# Shaping a minibinder for TsaE, one substitution at a time

The target was TsaE from Bacteroidota, a protein involved in making the tRNA modification threonylcarbamoyladenosine. The site combined several strands, an acidic helical stretch and a neighbouring loop, and a 79-residue minibinder lay against it with two helices. All structures here were computed, and every effect on binding was judged from a model's assessment of the interface rather than measured.

Target sequence: MQATFTLNTIQEVAQQCWAWLGENPVVALHGDMGAGKTTFVHALCDVKGVEDAVSSPTFSIINEYGYTENGEMKLMYHLDLYRLNSEEEAIRAGVEDCLYSKQTCLVEWPERAPQLFPPNSWHIYIDLLNNDSRRLRIERK

Starting binder sequence: SRKLTKAERFEKILRAYARKFREQAEAIREYLEARYGAEANTPDGRRAFDEDFEIRVGLAAGRVMRAFRRMVAKDAARD

Predicted starting complex, target first:
Amino acid sequence: MQATFTLNTIQEVAQQCWAWLGENPVVALHGDMGAGKTTFVHALCDVKGVEDAVSSPTFSIINEYGYTENGEMKLMYHLDLYRLNSEEEAIRAGVEDCLYSKQTCLVEWPERAPQLFPPNSWHIYIDLLNNDSRRLRIERK
Amino acid sequence: SRKLTKAERFEKILRAYARKFREQAEAIREYLEARYGAEANTPDGRRAFDEDFEIRVGLAAGRVMRAFRRMVAKDAARD
């Protein structure tokens, strides 16, 4: 999947993204600082009806969100690996268990623990095109 | 059908998150069985497996409990 989006179209693109990703995806989000990774995570959460806005407290690596979909209660994780210094630290924090929990995982800064990702994880790349638009592409590895 | 009471909604949320915890514990066990393989059939390997499982399940319990608390708080705010 490839798409261009702005703040005005981000919800539509996030919805298309979920349809592409399927059930309980593990998603690695790539992009430079300021490319819109956290903004896109918020859009993905909004589409699922997660009412608690995703915010990155200074020391929170793992955020747990419950939501209701089709009458069922579901769980997803938002992982921000920016502060991690090693894969060992990620394992001790419980990151590996989240990635293998069969729950949806949205992961920022995946390069901090690249070898922990399950096979067939999804990789989303967000590139800045100009002040108002971003390019998104999705790969499965 | 009548509206659920606060107590009934709490019980529904509790049962759903109890199920989520059991699913994560099962996933951890499956992962560790694959990781340890035949080593888990030795006394030393079984001990290491059990210790590893206990630590990981404890972390999973914490994650699920936080999600449960957020859902309960969200439900209470609607009333």

In the starting design, the binder's first helix ran from the target's Met73, past Tyr77 and the loop holding Ser101 and Lys102, to Glu96. The second helix faced the target's Glu96 and Asp97 and crossed the strand from Ile62 to Tyr67. Each round tested one substitution in the running best, which at first was the starting design.

## Round 1: Arg56 to Tyr

Replacing the binder's Arg56 with Tyr was predicted to destabilize the complex. From the second helix, the arginine had formed salt bridges with the target's Glu96 and Asp97 and packed against Asp97. The variant could not be placed reliably on the target, so the tyrosine's contacts were unknown. A neutral ring cannot balance neighbouring carboxylates as a guanidinium group can, which probably explained the loss.

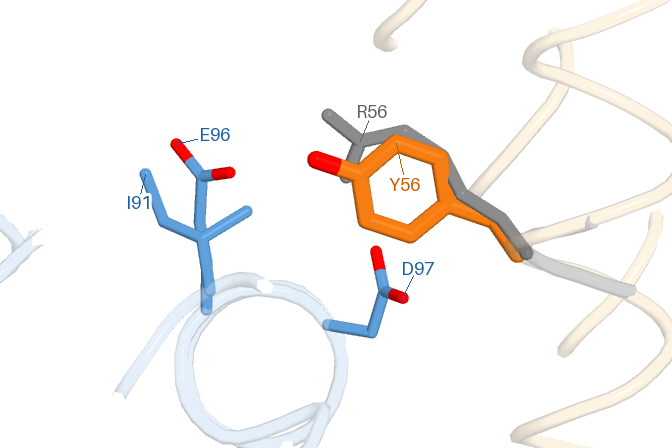
Arg56 to Tyr, overlaid on the earlier design's pose, with the old side chain in gray, the new one in orange and the target's Ile91, Glu96 and Asp97 in blue. Dashes in these pictures mark polar contacts in a single prediction; the description keeps to bonds found in a majority of the models.

## Round 2: Tyr17 to Leu

Leu in place of Tyr17, in the binder's first helix, was also predicted to destabilize the complex. The tyrosine had only brushed the target's Gly66, Tyr67, Met73 and Lys74, and the variant had no dependable binding arrangement. Such light contacts did not readily explain the result, although the ring's reach or its hydroxyl may have helped seat the helix.

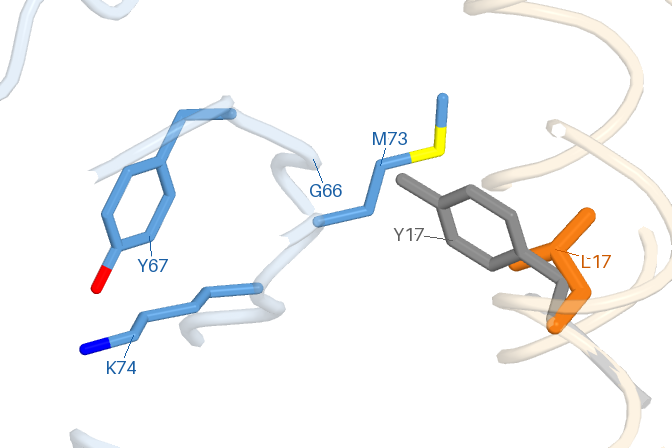
Tyr17 to Leu, overlaid on the earlier design's pose, beside the target's Gly66, Tyr67, Met73 and Lys74.

## Round 3: Arg70 to Leu

The substitution of Leu for the binder's Arg70 gave a less stable predicted complex. This second-helix arginine had sat at the margin of the target's Asp52, Asn63 and Glu64, and the variant's position was uncertain. Charges attract even without close contact, so a positive side chain plausibly suited this acidic, polar patch better than a hydrocarbon did.

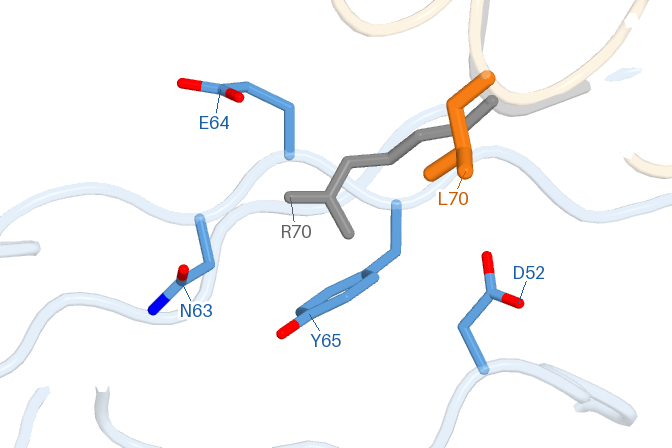
Arg70 to Leu, superimposed on the earlier pose, near the target's Asp52, Asn63, Glu64 and Tyr65.

## Round 4: Arg63 to Asp

Changing the binder's Arg63 to Asp was predicted to destabilize the complex. The arginine had reached from the second helix to pack against the target's Ile62, Glu64, Tyr77 and Cys98. No trustworthy arrangement emerged for the variant. Aspartate was probably too short to cover that surface, and it would have brought a negative charge toward the target's Glu64 and Asp97.

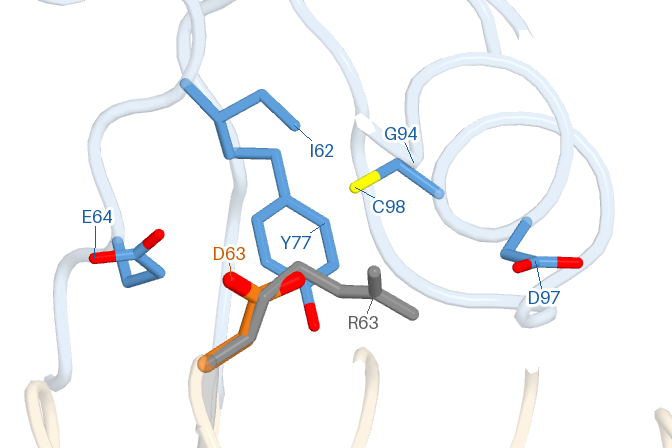
Arg63 to Asp, superimposed on the earlier pose, among the target's Ile62, Glu64, Tyr77, Gly94, Asp97 and Cys98.

## Round 5: Arg56 to Asn

With Asn at the binder's position 56, predicted stability fell, and the modelling again failed to settle on a placement. Asparagine can donate hydrogen bonds, but it is short and uncharged, so it could not replace the arginine's salt bridges to the target's Glu96 and Asp97. Together with the tyrosine result, this suggested that neither polarity nor bulk was enough here.

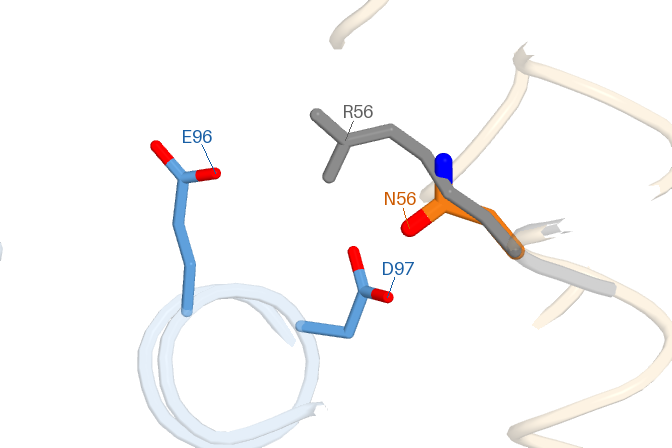
Arg56 to Asn, laid over the earlier design's pose, opposite the target's Glu96 and Asp97.

## Round 6: Lys20 to Gly

Exchanging the binder's Lys20 for Gly was predicted to destabilize the complex. The lysine, in the first helix, had grazed the target's Met73, Lys74 and Gln103, and the variant could not be positioned with confidence. Glycine may have left an empty space at the interface while also making the helix more flexible.

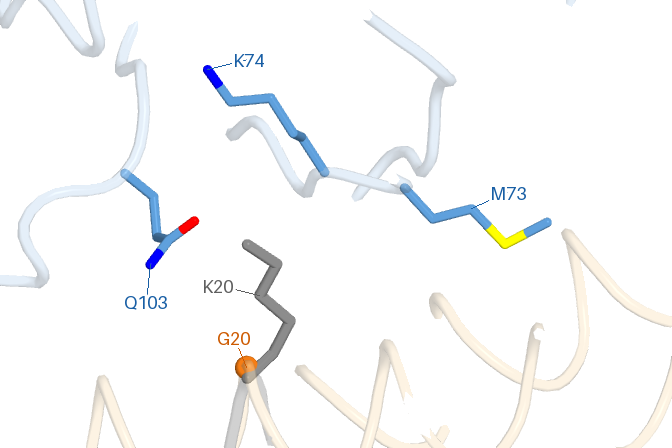
Lys20 to Gly beside the target's Met73, Lys74 and Gln103.

## Round 7: Glu30 to Asp

Shortening the binder's Glu30 to Asp lowered the predicted stability of the complex. The glutamate had made a salt bridge from the first helix to the target's Lys102. Aspartate keeps the charge but has less reach and favors helices less, and either difference could have mattered. With no reliable model of the variant complex, the cause stayed unclear, and the starting design remained the running best.

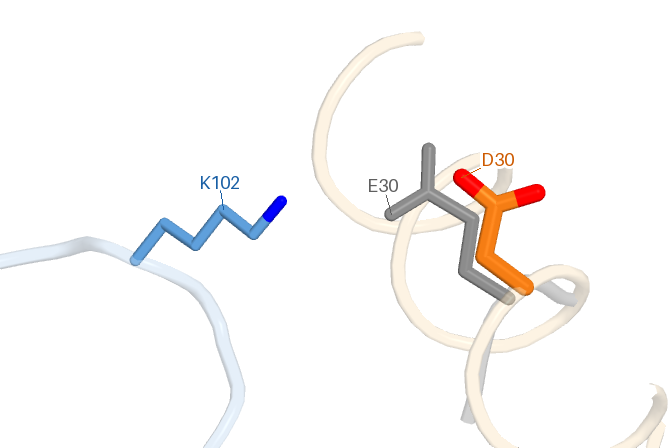
Glu30 to Asp, laid over the earlier design's pose, next to the target's Lys102.

## Round 8: Lys20 to Ile

Putting Ile in place of the binder's Lys20 was predicted to stabilize the complex greatly. Where the lysine had made only glancing contact, isoleucine packed against the target's Lys74 and Leu75. Nearby, the binder's Lys12 and Tyr17 came to rest on the target's Met73, and Tyr17 gained a hydrogen bond to the backbone of the target's Lys74. The binder's own Lys74 lost its contact with the target's Glu51.

The likely explanation was that this spot called for nonpolar bulk. Glycine had supplied none, and lysine had carried a positive charge near a target lysine, whereas isoleucine could cover both the leucine and the hydrocarbon stem of that lysine. This variant became the running best.

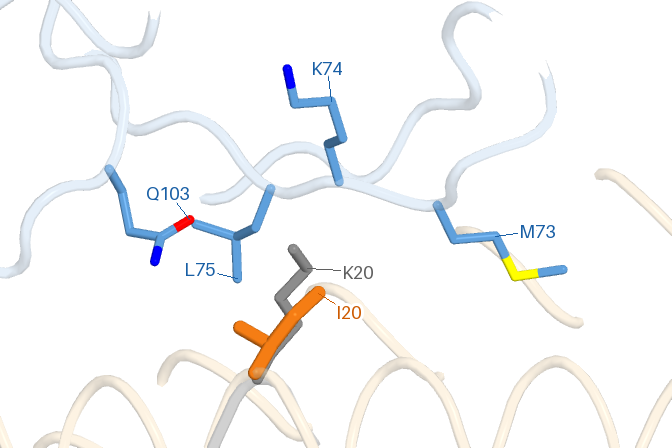
Lys20 to Ile against the target's Met73, Lys74, Leu75 and Gln103.

## Round 9: Tyr31 to Arg

On the Ile20 background, changing the binder's Tyr31 to Arg was predicted to stabilize the complex further. This first-helix tyrosine had hydrogen-bonded to the target's Glu96 and packed against Glu96 and Tyr100. Arginine kept the packing and replaced the hydrogen bond with a salt bridge, probably a better match for the acidic helix.

Elsewhere, the binder's Arg70 gained a salt bridge to the target's Glu64. The binder's Tyr17 and Ala27 drew away from the target's Leu75 and Ser101, respectively, and the binder's Glu30 lost its bridge to Lys102, showing that this pairing was dispensable here. The design with Ile20 and Arg31 became the running best.

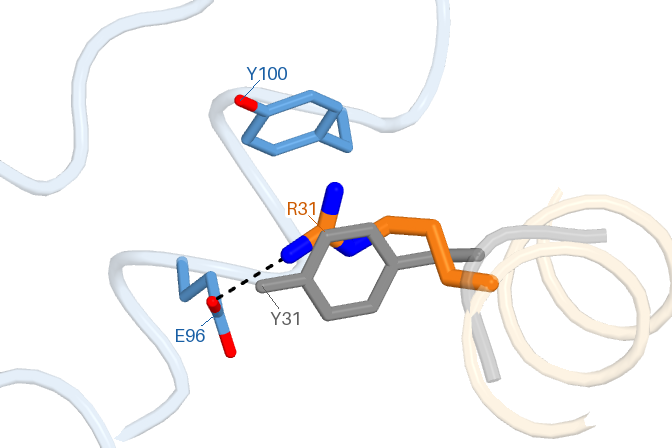
Tyr31 to Arg alongside the target's Glu96 and Tyr100.

## Round 10: Lys12 to Val

Val in place of the binder's Lys12 left the predicted stability about the same. The lysine had packed on the target's Met73, which the shorter valine scarcely reached. The binder's Tyr17 and Ala67 gained packing on the target's Leu75, while Arg70 lost its bridge to the target's Glu64. These shifts may have offset one another, or may each have mattered little. Lys12 was kept.

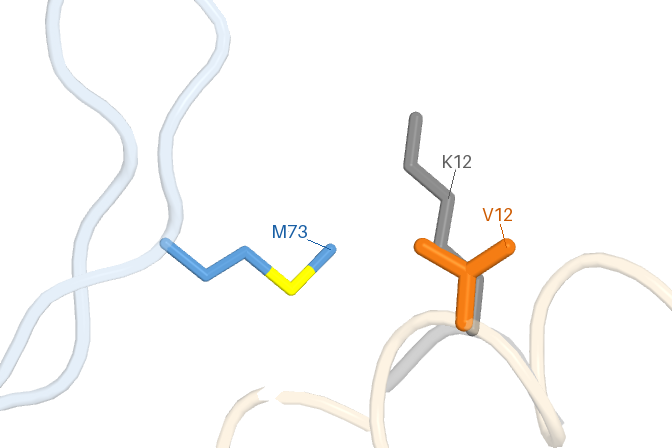
Lys12 to Val near the target's Met73.

## Round 11: Glu23 to Ile

Swapping the binder's Glu23 for Ile was predicted neither to stabilize nor to destabilize the complex appreciably. The glutamate, in the first helix, had just touched the target's Gln103. Isoleucine packed against Lys102 instead, and the binder's Tyr17 and Ala67 again met the target's Leu75. Nonpolar contact with this polar loop apparently offered little, so the substitution was not carried forward.

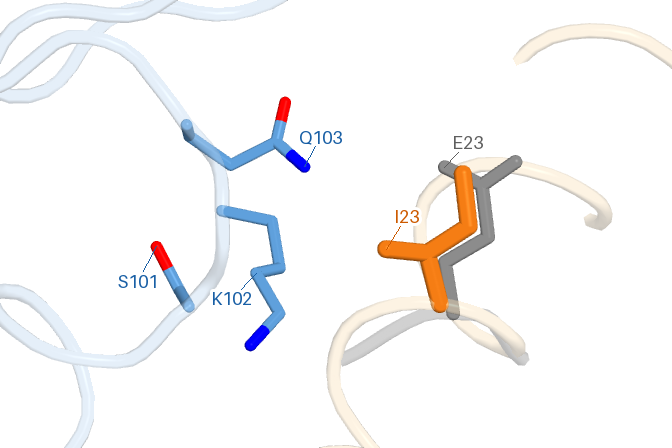
Glu23 to Ile beside the target's Ser101, Lys102 and Gln103.

## Round 12: Ala67 to Ile

Enlarging the binder's Ala67 to Ile was predicted to destabilize the complex. The alanine, in the second helix, had lightly touched the target's Glu64, Gly66 and Leu75. Isoleucine packed against Glu64, Tyr65 and Leu75, but the binder's neighbouring Arg66 lost its packing on Glu64. The branched side chain may have crowded the place where the helix crossed the strand. More contact at one position had not improved the interface as a whole.

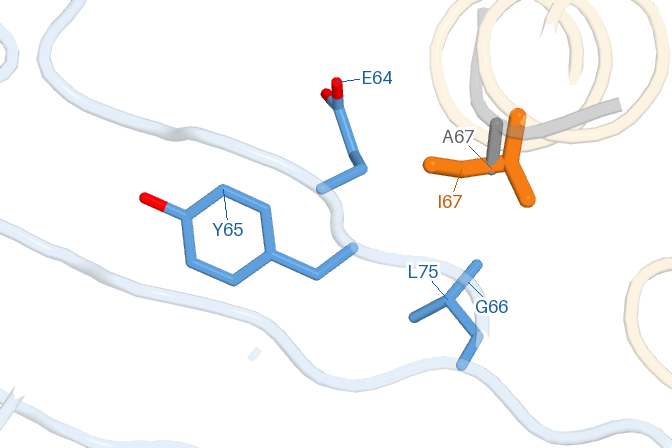
Ala67 to Ile facing the target's Glu64, Tyr65, Gly66 and Leu75.

## Round 13: Ile28 to Lys

A less stable complex was predicted when the binder's Ile28 became Lys. Both side chains packed from the first helix against the target's Asp97, but the lysine formed no salt bridge with it. Meanwhile, the binder's Arg31 lost its packing on the target's Glu96, Arg56 lost its bridge to Glu96, and Arg63 lost a hydrogen bond to the target's Tyr77. New contacts from the binder's Tyr17 and Ala67 to Leu75 did not compensate. Another positive charge probably unsettled the surrounding arginines, which the neutral isoleucine had accommodated.

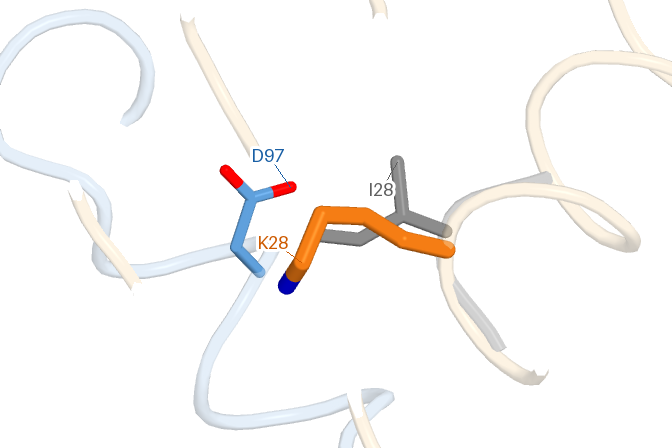
Ile28 to Lys next to the target's Asp97.

## Round 14: Arg56 to Lys

The substitution of Lys for the binder's Arg56 was predicted to destabilize the complex. Lysine kept the packing and salt bridge with the target's Asp97 but did not bridge to Glu96. The binder's Ile28 also lost contact with Asp97, although Glu30 regained its bridge to the target's Lys102. Tyrosine, asparagine and lysine had now each fallen short, suggesting that the position needed both the charge and the broad, forked tip of arginine to span the acidic pair.

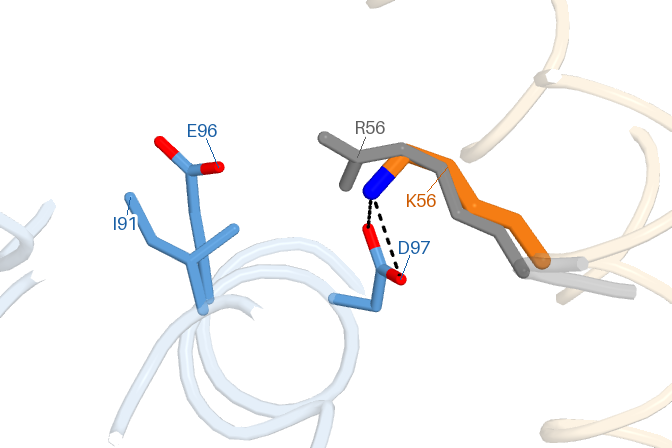
Arg56 to Lys near the target's Ile91, Glu96 and Asp97.

## Round 15: Gln24 to Met

Met at the binder's position 24, in place of Gln, reduced the predicted stability of the complex. From the first helix, glutamine had hydrogen-bonded to the target's Tyr77 and packed against Tyr77, Ser101 and Gln103. Methionine retained the packing on Tyr77 and Gln103 but lost the hydrogen bond and the Ser101 contact. The binder's Arg70 also lost its bridge to the target's Glu64, while Tyr17 and Ala67 gained contact with Leu75. Since those wider shifts had accompanied an unchanged outcome in round 10, the missing amide was the likelier cause.

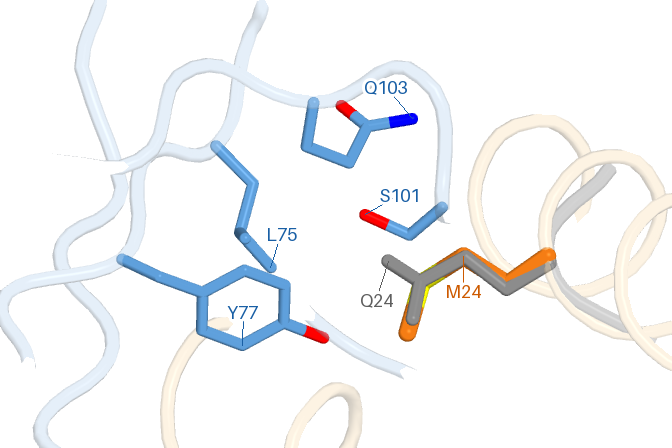
Gln24 to Met among the target's Leu75, Tyr77, Ser101 and Gln103.

## Round 16: Ala16 to Gly

Trimming the binder's Ala16 to Gly made little difference to the predicted stability. The alanine had packed on the target's Met73, and glycine made only faint contact. The binder's Tyr17 gained a hydrogen bond to the backbone of the target's Tyr67, while the binder's Arg19 lost a salt bridge to Glu72. As at position 12, a looser contact with Met73 seemed tolerable, and the running best was unchanged.

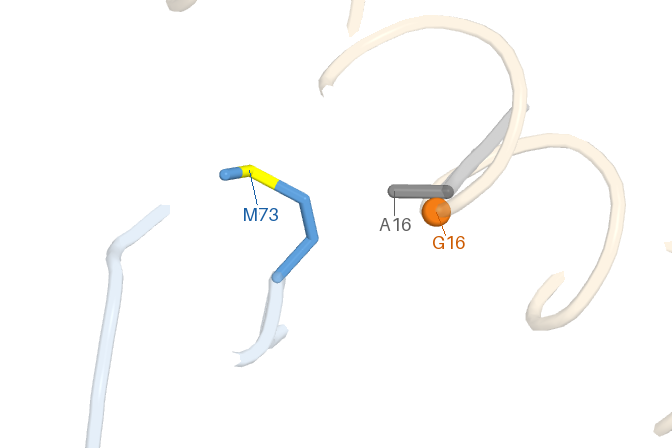
Ala16 to Gly near the target's Met73.

## The resulting design

The best design overall carried Lys20 to Ile and Tyr31 to Arg. Its complex was predicted to be far more stable than that of the starting design, and its interface was modelled with confidence.

Final binder sequence: SRKLTKAERFEKILRAYARIFREQAEAIRERLEARYGAEANTPDGRRAFDEDFEIRVGLAAGRVMRAFRRMVAKDAARD

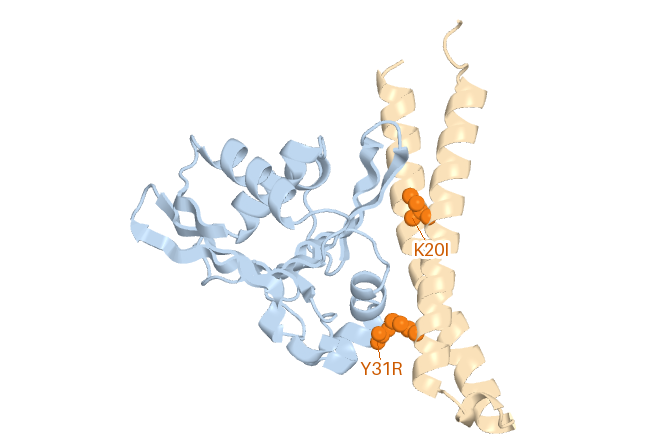
The whole final complex, with the target in pale blue, the binder in pale orange and the side chains that differ from the start, Ile20 and Arg31, as orange spheres.

## What TsaE asked of a binder

The predictions favored a nonpolar anchor alongside well-placed arginines. The anchor was the binder's Ile20, packed on the target's Lys74 and Leu75, with the binder's Tyr17 bonding to the backbone nearby. The target's Glu96 and Asp97 were best served by arginines at binder positions 31 and 56, with a neutral Ile at 28. The binder's Arg63, Arg66 and Arg70 gathered around the target's Glu64, and the binder's Gln24 and Arg63 supplied hydrogen bonds to Tyr77.

The predictions argued against replacing Arg56, even with lysine, making position 63 acidic, removing the charge at 70, adding one at 28, or giving up the amide at 24. They also disfavored Gly at 20, Leu at 17, Asp at 30 and branched bulk at 67. Binder positions 12, 16 and 23 each tolerated the substitution tried, but with no predicted gain.